Interviewer: The target is a DUF5131 family protein from Helicobacter trogontum, possibly a single domain of it: MFNEIPTNVWLGTTIESHRVKDRIELIRDLKANVKWLSCEPLISDLGELDLSGIDWIVAGGESGARARPMQKEWVLKIKKQCKEQNVAFFFKQWGAYGEDGIKRSKKENSAKLDGEIYQEYPQKIHAFILGKLKSRYLNE

The starting design is a 67-residue minibinder: MSRRDRALAVVLEFASPRAAREVRRLARRLGLRRRPGWLEEIIRLAAEIAERNGEPVLIVKIAPPPR

Predicted structure:
């Protein structure tokens, strides 16, 4: 369907639960420079993930009055698999339910995972962006 | 053009909301959603507009439309 996607495009799809994991196949075989998964909101354990062809994962919890809690173990499992498969991991926020399972404002619940911020961007795109800007810098 | 293609949405996550509005405006004016392959054509258009606005990266998400 999408052949020869422009190289400056980060192409992604939403994987909020294990029931839609096959959406990874929508993008895995497409020729895009950066392919990513939006696990927002993350509403179930995604289990084992084959992240071949994926460069970036964003994970975040649900907000609003009908928000569903995000379990820390689901997030850590994704983070571990990103590390094992060389995928950049971006933890966006807890949402309505914090790391401790307590409902608070999104701001109060923060984006800290075990006290730290994990908001990586794909390494591959840094090199690609720099390549596009190379002519400007060489003319200094 | 398949019914599946018409049920999908392309979420354009530019650094500039102005660029996203320009893409939507031009896609509508050119009737791109009425053609086979409209998803690919809108993505190409959006990438070109992002570059012209000094935004070398376009973040795109393909998903069912939000509720």
């Amino acid at each position: 369907m999408f052949n020869e996607i422009p190289t400056n495009v980060w192409l992604g799809t939403t994987i909020e639960s294990h029931r839609v994991k096959d959406r990874i196949e929508l993008i895995r075989d497409l020729k895009a420079n950066v392919k990513w998964l939006s696990c927002e909101p993350l509403i179930s354990d995604l289990g084992e993930l084959d992240l071949s062809g994926i460069d970036w994962i964003v994970a975040g919890g649900e907000s609003g009055a009908r928000a569903r809690p995000m379990q820390k173990e689901w997030v850590l499992k994704i983070k571990k698999q990103c590390k094992e498969q060389n995928v950049a991991f971006f933890f966006k926020q807890w949402g309505a339910y914090g790391e401790d399972g307590i409902k608070r404002s999104k701001k109060e619940n923060s984006a800290k995972l075990d006290g730290e911020i994990y908001q990586e961007y794909p390494q591959k795109i840094h090199a690609f962006i720099l390549g596009k800007l190379k002519s400007r810098y060489l003319n200094e | 053009m398949s019914r599946r293609d018409r049920a999908l949405a392309v979420v354009l996550e530019f650094a500039s909301p102005r660029a996203a509005r320009e893409v939507r405006r031009l896609a509508r004016r050119l009737g791109l959603r009425r053609r086979p392959g409209w998803l690919e054509e809108i993505i190409r258009l959006a990438a070109e507009i992002a570059e012209r606005n000094g935004e070398p990266v376009l973040i795109v998400k393909i998903a069912p439309p939000p509720r």

Where do they meet?

Designer: Binder residues 58–62 form a strand that pairs with the target's backbone from N8 to G12, beside target W10 and W36. The binder's second helix rests on target F2, P6, N8 and V9. All structures and binding effects here are computed, not measured. Each mutant is compared with the baseline, the best design so far.

Interviewer: What does D5→V/E51→Y/L58→W do?

Designer: It is expected to hurt. No reliable complex emerges. Binder L58 lies against target V9, and E51 against N8, so aromatic rings may crowd that edge.

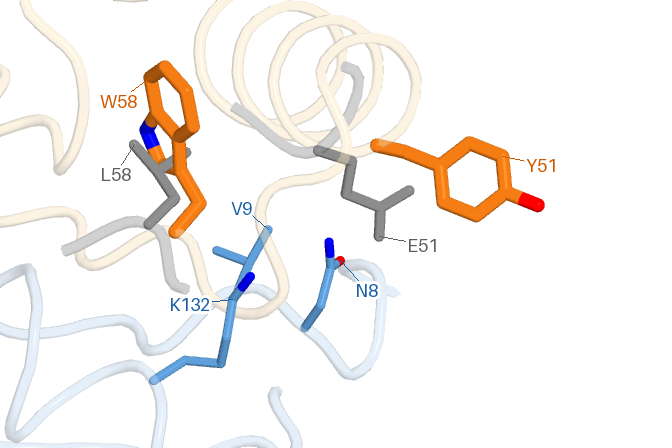
L58→W/E51→Y near target N8, V9 and K132, with old side chains gray, new ones orange and the target blue. In every panel, a dashed line is a polar contact in that particular model; the description keeps to bonds found in a majority of the models.

Interviewer: And L39→V/E40→L/E51→A/V57→P?

Designer: That is predicted to be tolerated, with no real gain, so the baseline stays. Binder V39 loses target F2 and A51 only grazes N8, while P57 adds target N8 and I129 to its W10 contact. These may cancel out.

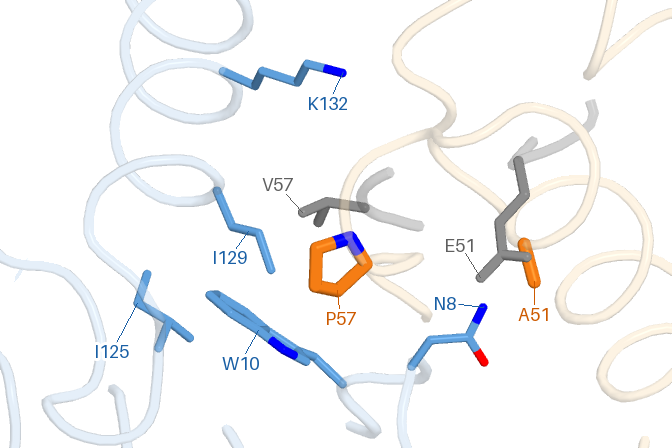
V57→P/E51→A near target N8, W10, I129 and K132.

Interviewer: What about A47→H/L58→V?

Designer: The modelled interaction gets weaker, and the binder's placement becomes uncertain. Histidine may fit poorly where A47 meets target P6 and N8, or the shorter valine may support the paired strand less well.

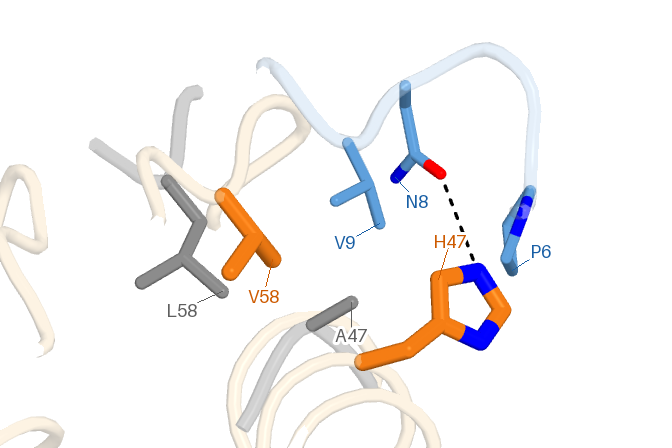
L58→V/A47→H near target P6, N8 and V9.

Interviewer: I59→L on its own?

Designer: This is expected to help and becomes the baseline. Leucine touches target W10 and W36, as isoleucine does. Its different branching may suit those rings, though the contacts don't clearly explain the gain.

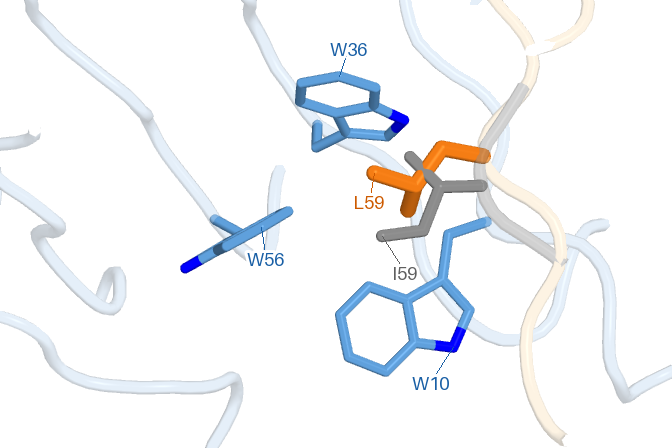
I59→L near target W10, W36 and W56.

Interviewer: How does G54→K/V60→A/K61→S/I62→E fare?

Designer: The modelled interface deteriorates sharply, leaving no dependable arrangement. Binder V60 normally covers target V9 and L11, and K61 lies along W36. Shortening both and putting a charge at 62 probably undermines the strand.

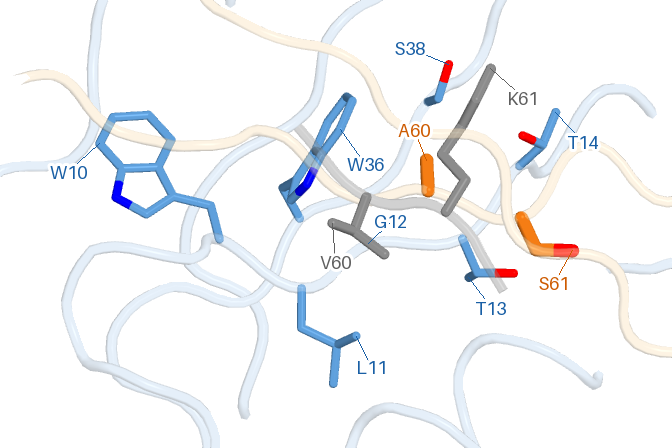
V60→A/K61→S near target W10, L11, G12 and W36.

Interviewer: Take E40→L/A47→S.

Designer: The pair is predicted to be advantageous, and both carry forward. Position 40 shifts from target M1, F2 and N3 to E4 and I5. Binder S47 keeps alanine's contacts and adds a hydrogen bond to target N8, a plausible benefit of its small hydroxyl.

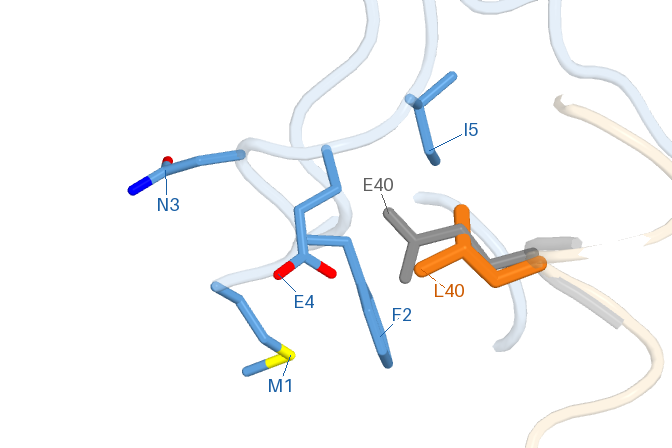
E40→L near target residues M1 through I5.

Interviewer: And P56→T?

Designer: The modelled interaction is essentially unchanged, and the baseline keeps proline. This loop position merely trades target K132 for I129.

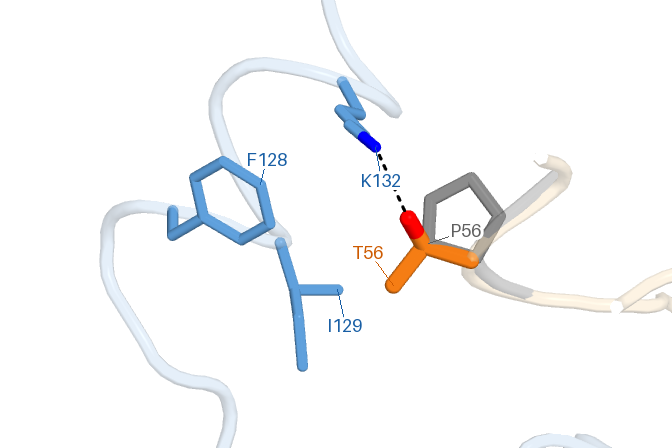
P56→T near target F128, I129 and K132.

Interviewer: What happens with R3→W/P56→T/V57→P/P64→Y?

Designer: This mutant is expected to be a stronger binder and becomes the baseline. Binder W3 reaches target L26 and L30, where arginine has no steady contact. Y64 extends proline's contact with target R23 to T13 and L26, and P57 adds I129 and a backbone hydrogen bond to R136. Aromatic cover for the leucines is an attractive explanation, but nothing isolates it.

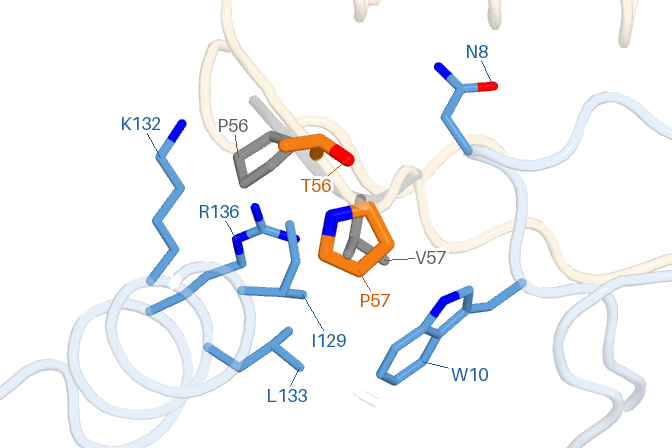
V57→P/P56→T near target W10, I129, L133 and R136.

Interviewer: G54→A/P57→A/L58→Q/K61→A?

Designer: That is predicted to be severely damaging. The binder finds no convincing position. Alanines would offer less surface to target W10 and W36 than P57 and K61 do, and glutamine makes the strand more polar.

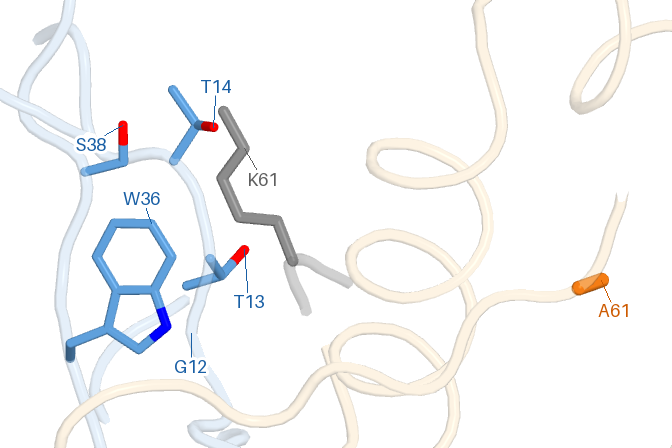
K61→A, laid onto the earlier design's pose, near target G12, T13 and W36.

Interviewer: What of R4→K/R44→L/S47→R/T56→S?

Designer: The modelled interaction gets much weaker. Binder L44 lacks arginine's hydrogen bond to the target F2 backbone. R47 touches target P6, N8 and V9 but loses serine's hydrogen bonds to N8, which extra bulk apparently cannot make up for.

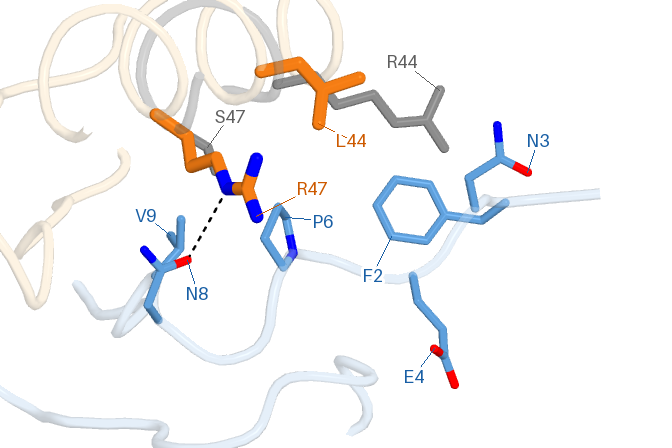
S47→R/R44→L near target F2, P6, N8 and V9.

Interviewer: Consider R6→P/L59→D/Y64→P.

Designer: It is expected to hurt badly, and no trustworthy complex forms. Binder L59 sits among target W10, W36, W56 and Y137, where burying a carboxylate should be costly. The prolines also remove R6's salt bridge with target D22 and Y64's ring.

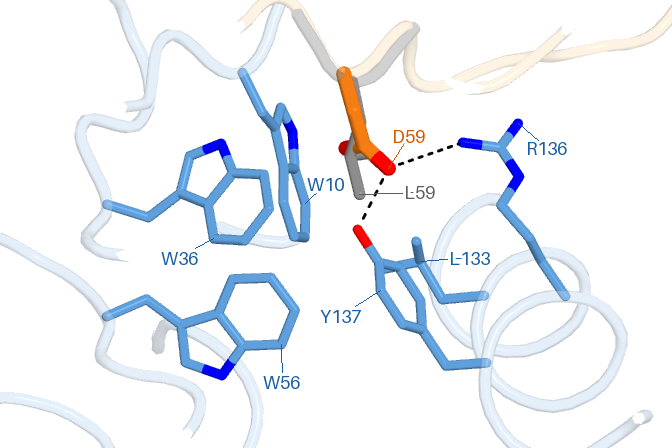
L59→D near target W10, W36, W56 and Y137.

Interviewer: And R4→F/L40→V/A50→M/E51→Q?

Designer: The modelled interface deteriorates greatly, with the docking left unresolved. The original residues make modest contacts with target N3 and N8, which don't explain so large a loss.

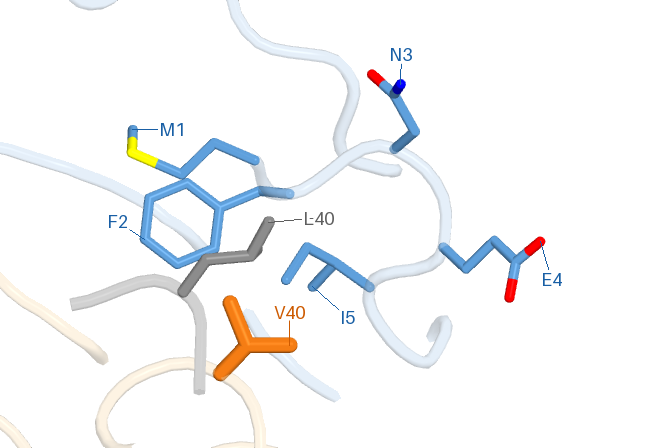
L40→V near target residues M1 through I5.

Interviewer: How about I43→Y/R67→D?

Designer: Expect a far weaker binder, with no settled placement. Tyrosine may be too large where I43 meets target V9. Binder R67 pairs with target D22, so aspartate would turn attraction into repulsion.

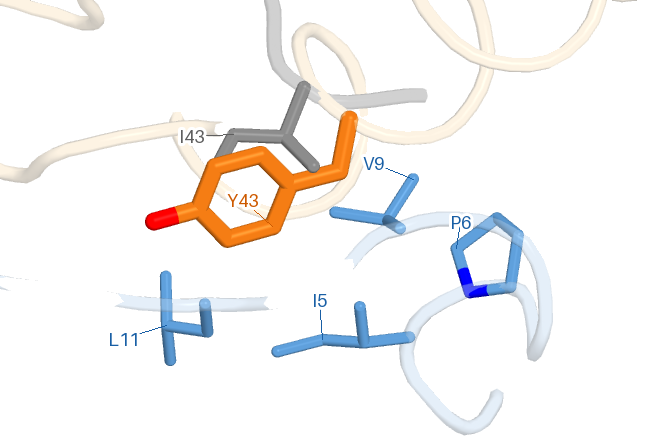
I43→Y near target I5, P6, V9 and L11.

Interviewer: L40→E/V60→G/I62→Y/P65→Q?

Designer: These replacements are predicted to be highly damaging. No credible complex remains. Glycine removes V60's cover for target V9 and L11 and probably loosens the strand, while tyrosine may overfill I62's place beside L11.

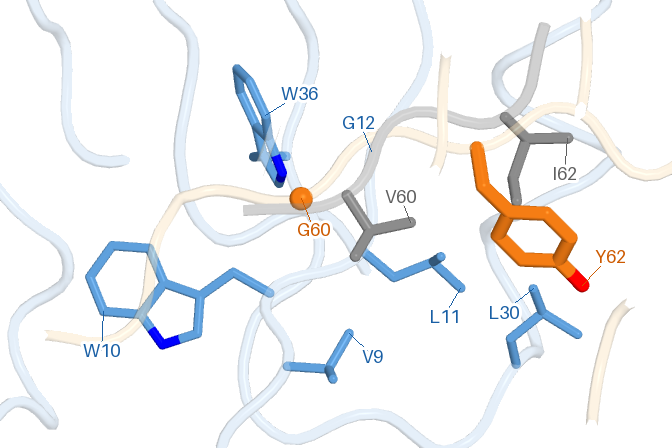
I62→Y/V60→G, laid onto the earlier design's pose, near target V9, L11 and G12.

Interviewer: What does R44→F/S47→M/E51→N bring?

Designer: A much weaker modelled interaction. Binder F44 and M47 still touch target P6, but their predecessors' hydrogen bonds to the target's F2 backbone and N8 disappear. A new bond from binder N51 to N8 seemingly doesn't compensate.

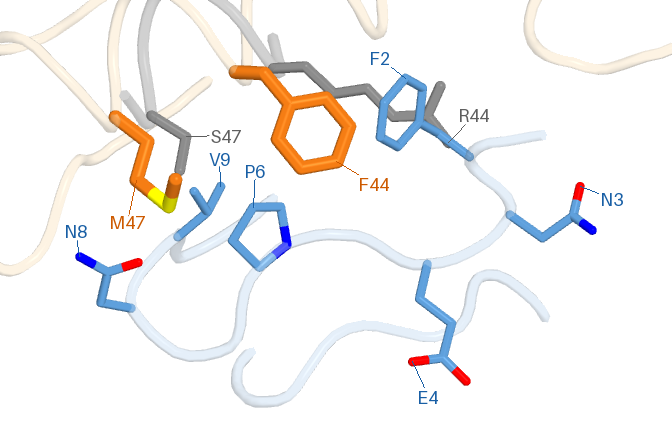
S47→M/R44→F near target F2, P6 and N8.

Interviewer: And F14→R/A19→T/G37→N?

Designer: The modelled interface improves, and all three join the baseline. Unlike phenylalanine, binder R14 engages the target, lying against Y137 and forming a salt bridge with E140, despite the nearby positive K92. T19 and N37 make no steady contact, so R14 is the likeliest contributor, though it isn't tested alone.

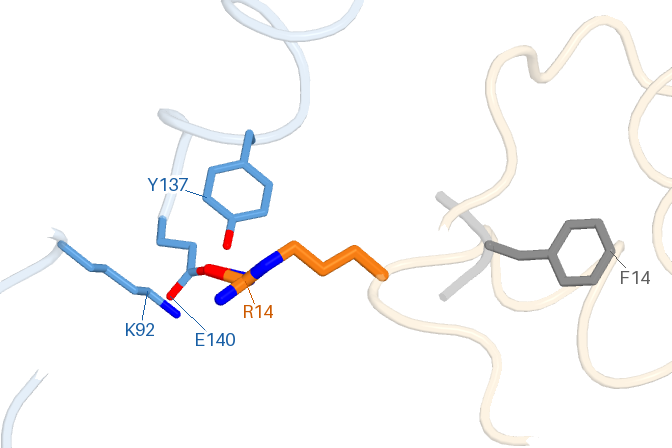
F14→R near target K92, Y137 and E140, with the old binder laid onto the new pose.

Interviewer: What about W3→F/R44→K/E55→S/Y64→R?

Designer: This is expected to hurt considerably. Binder F3 keeps target L30 but loses L26. R64 only brushes L26 and gives up tyrosine's contacts with target T13 and R23, perhaps repelled by the latter. K44 also lacks arginine's hydrogen bond to the target E4 backbone.

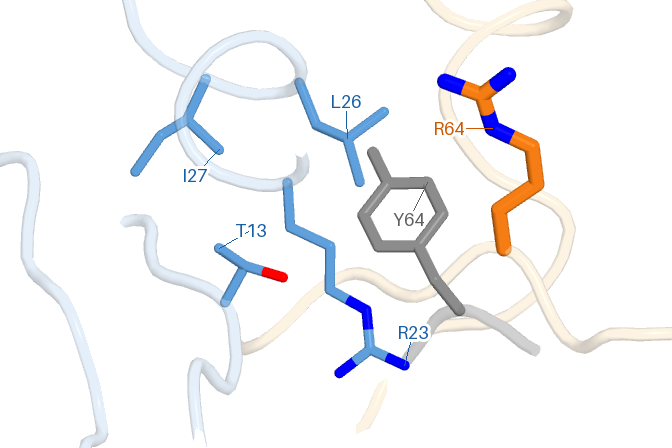
Y64→R near target T13, R23 and L26.

Interviewer: Take R6→G/P57→I/R67→Y.

Designer: It is expected to be a much weaker binder. I57 keeps proline's contacts, but both arginines' salt bridges to target D22 vanish, and Y67 hardly reaches target R19 and V20. Losing that charge pairing is the probable cause.

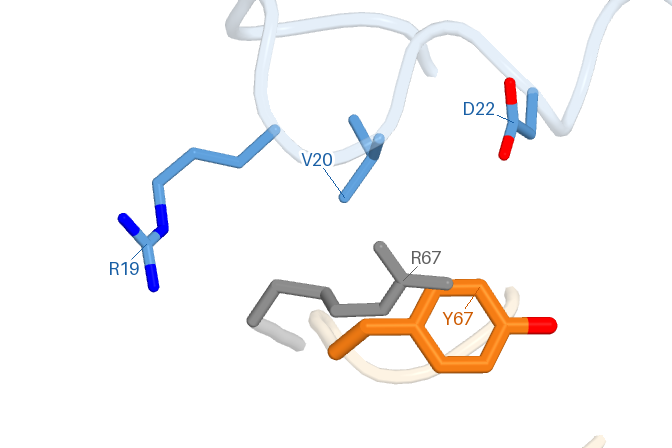
R67→Y near target R19, V20 and D22.

Interviewer: And R44→H/E55→S/P57→S/I62→Q?

Designer: The modelled interface deteriorates steeply, and the binder cannot be placed reliably. Polar residues replace P57 against target W10 and I62 against L11, plausibly weakening both ends of the strand. Binder R44 is lost too.

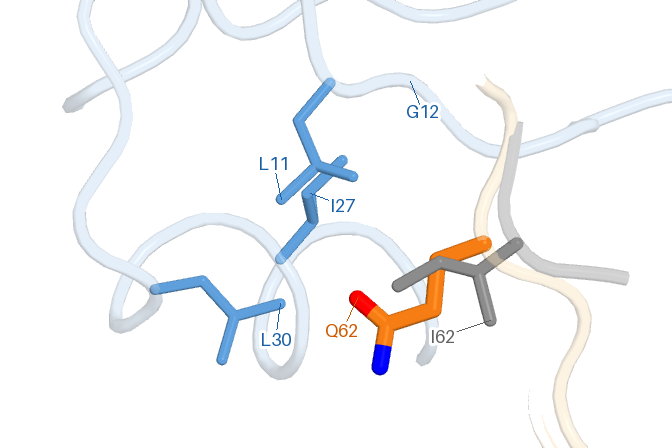
I62→Q near target L11, G12, I27 and L30.

Interviewer: Which design comes out best?

Designer: The baseline reached with F14→R/A19→T/G37→N, which also carries R3→W/E40→L/A47→S/P56→T/V57→P/I59→L/P64→Y. It is predicted to bind far more strongly than the start, with a confidently modelled interface.

Its sequence is: MSWRDRALAVVLERASPRTAREVRRLARRLGLRRRPNWLLEIIRLASEIAERNGETPLLVKIAYPPR

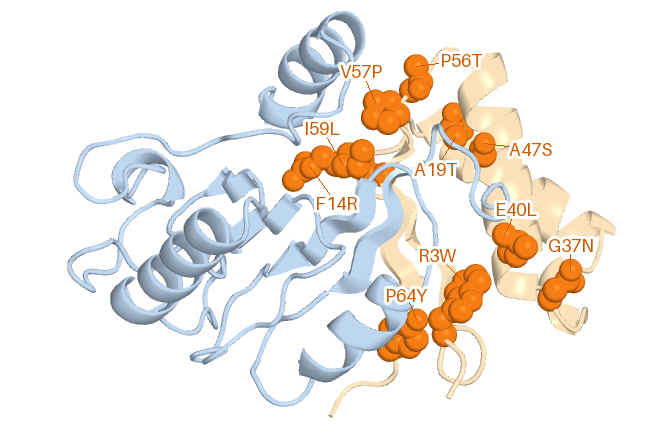
The final complex, target pale blue and binder pale orange, with side chains that differ from the start as orange spheres.

Interviewer: So what does this target want?

Designer: The predictions favor a binder strand at 58–62 paired with the target's backbone. It carries leucine at 59 against the target's tryptophans, aliphatic residues at 58, 60 and 62, and a long lysine at 61 along target W36. On the helix, they favor I43 against target V9, arginine at 44 bonding to the target's backbone, and a small serine at 47 for target N8. Around that core, binder W3 and Y64 cover target L26, R6 and R67 pair with target D22, and R14 pairs with target E140.

Most replacements come in groups, so individual roles are inferences. Still, the predictions argue against shrinking the strand's side chains, making its hydrophobic positions polar, adding bulk at 43 or 47, and removing the positive charges facing target D22.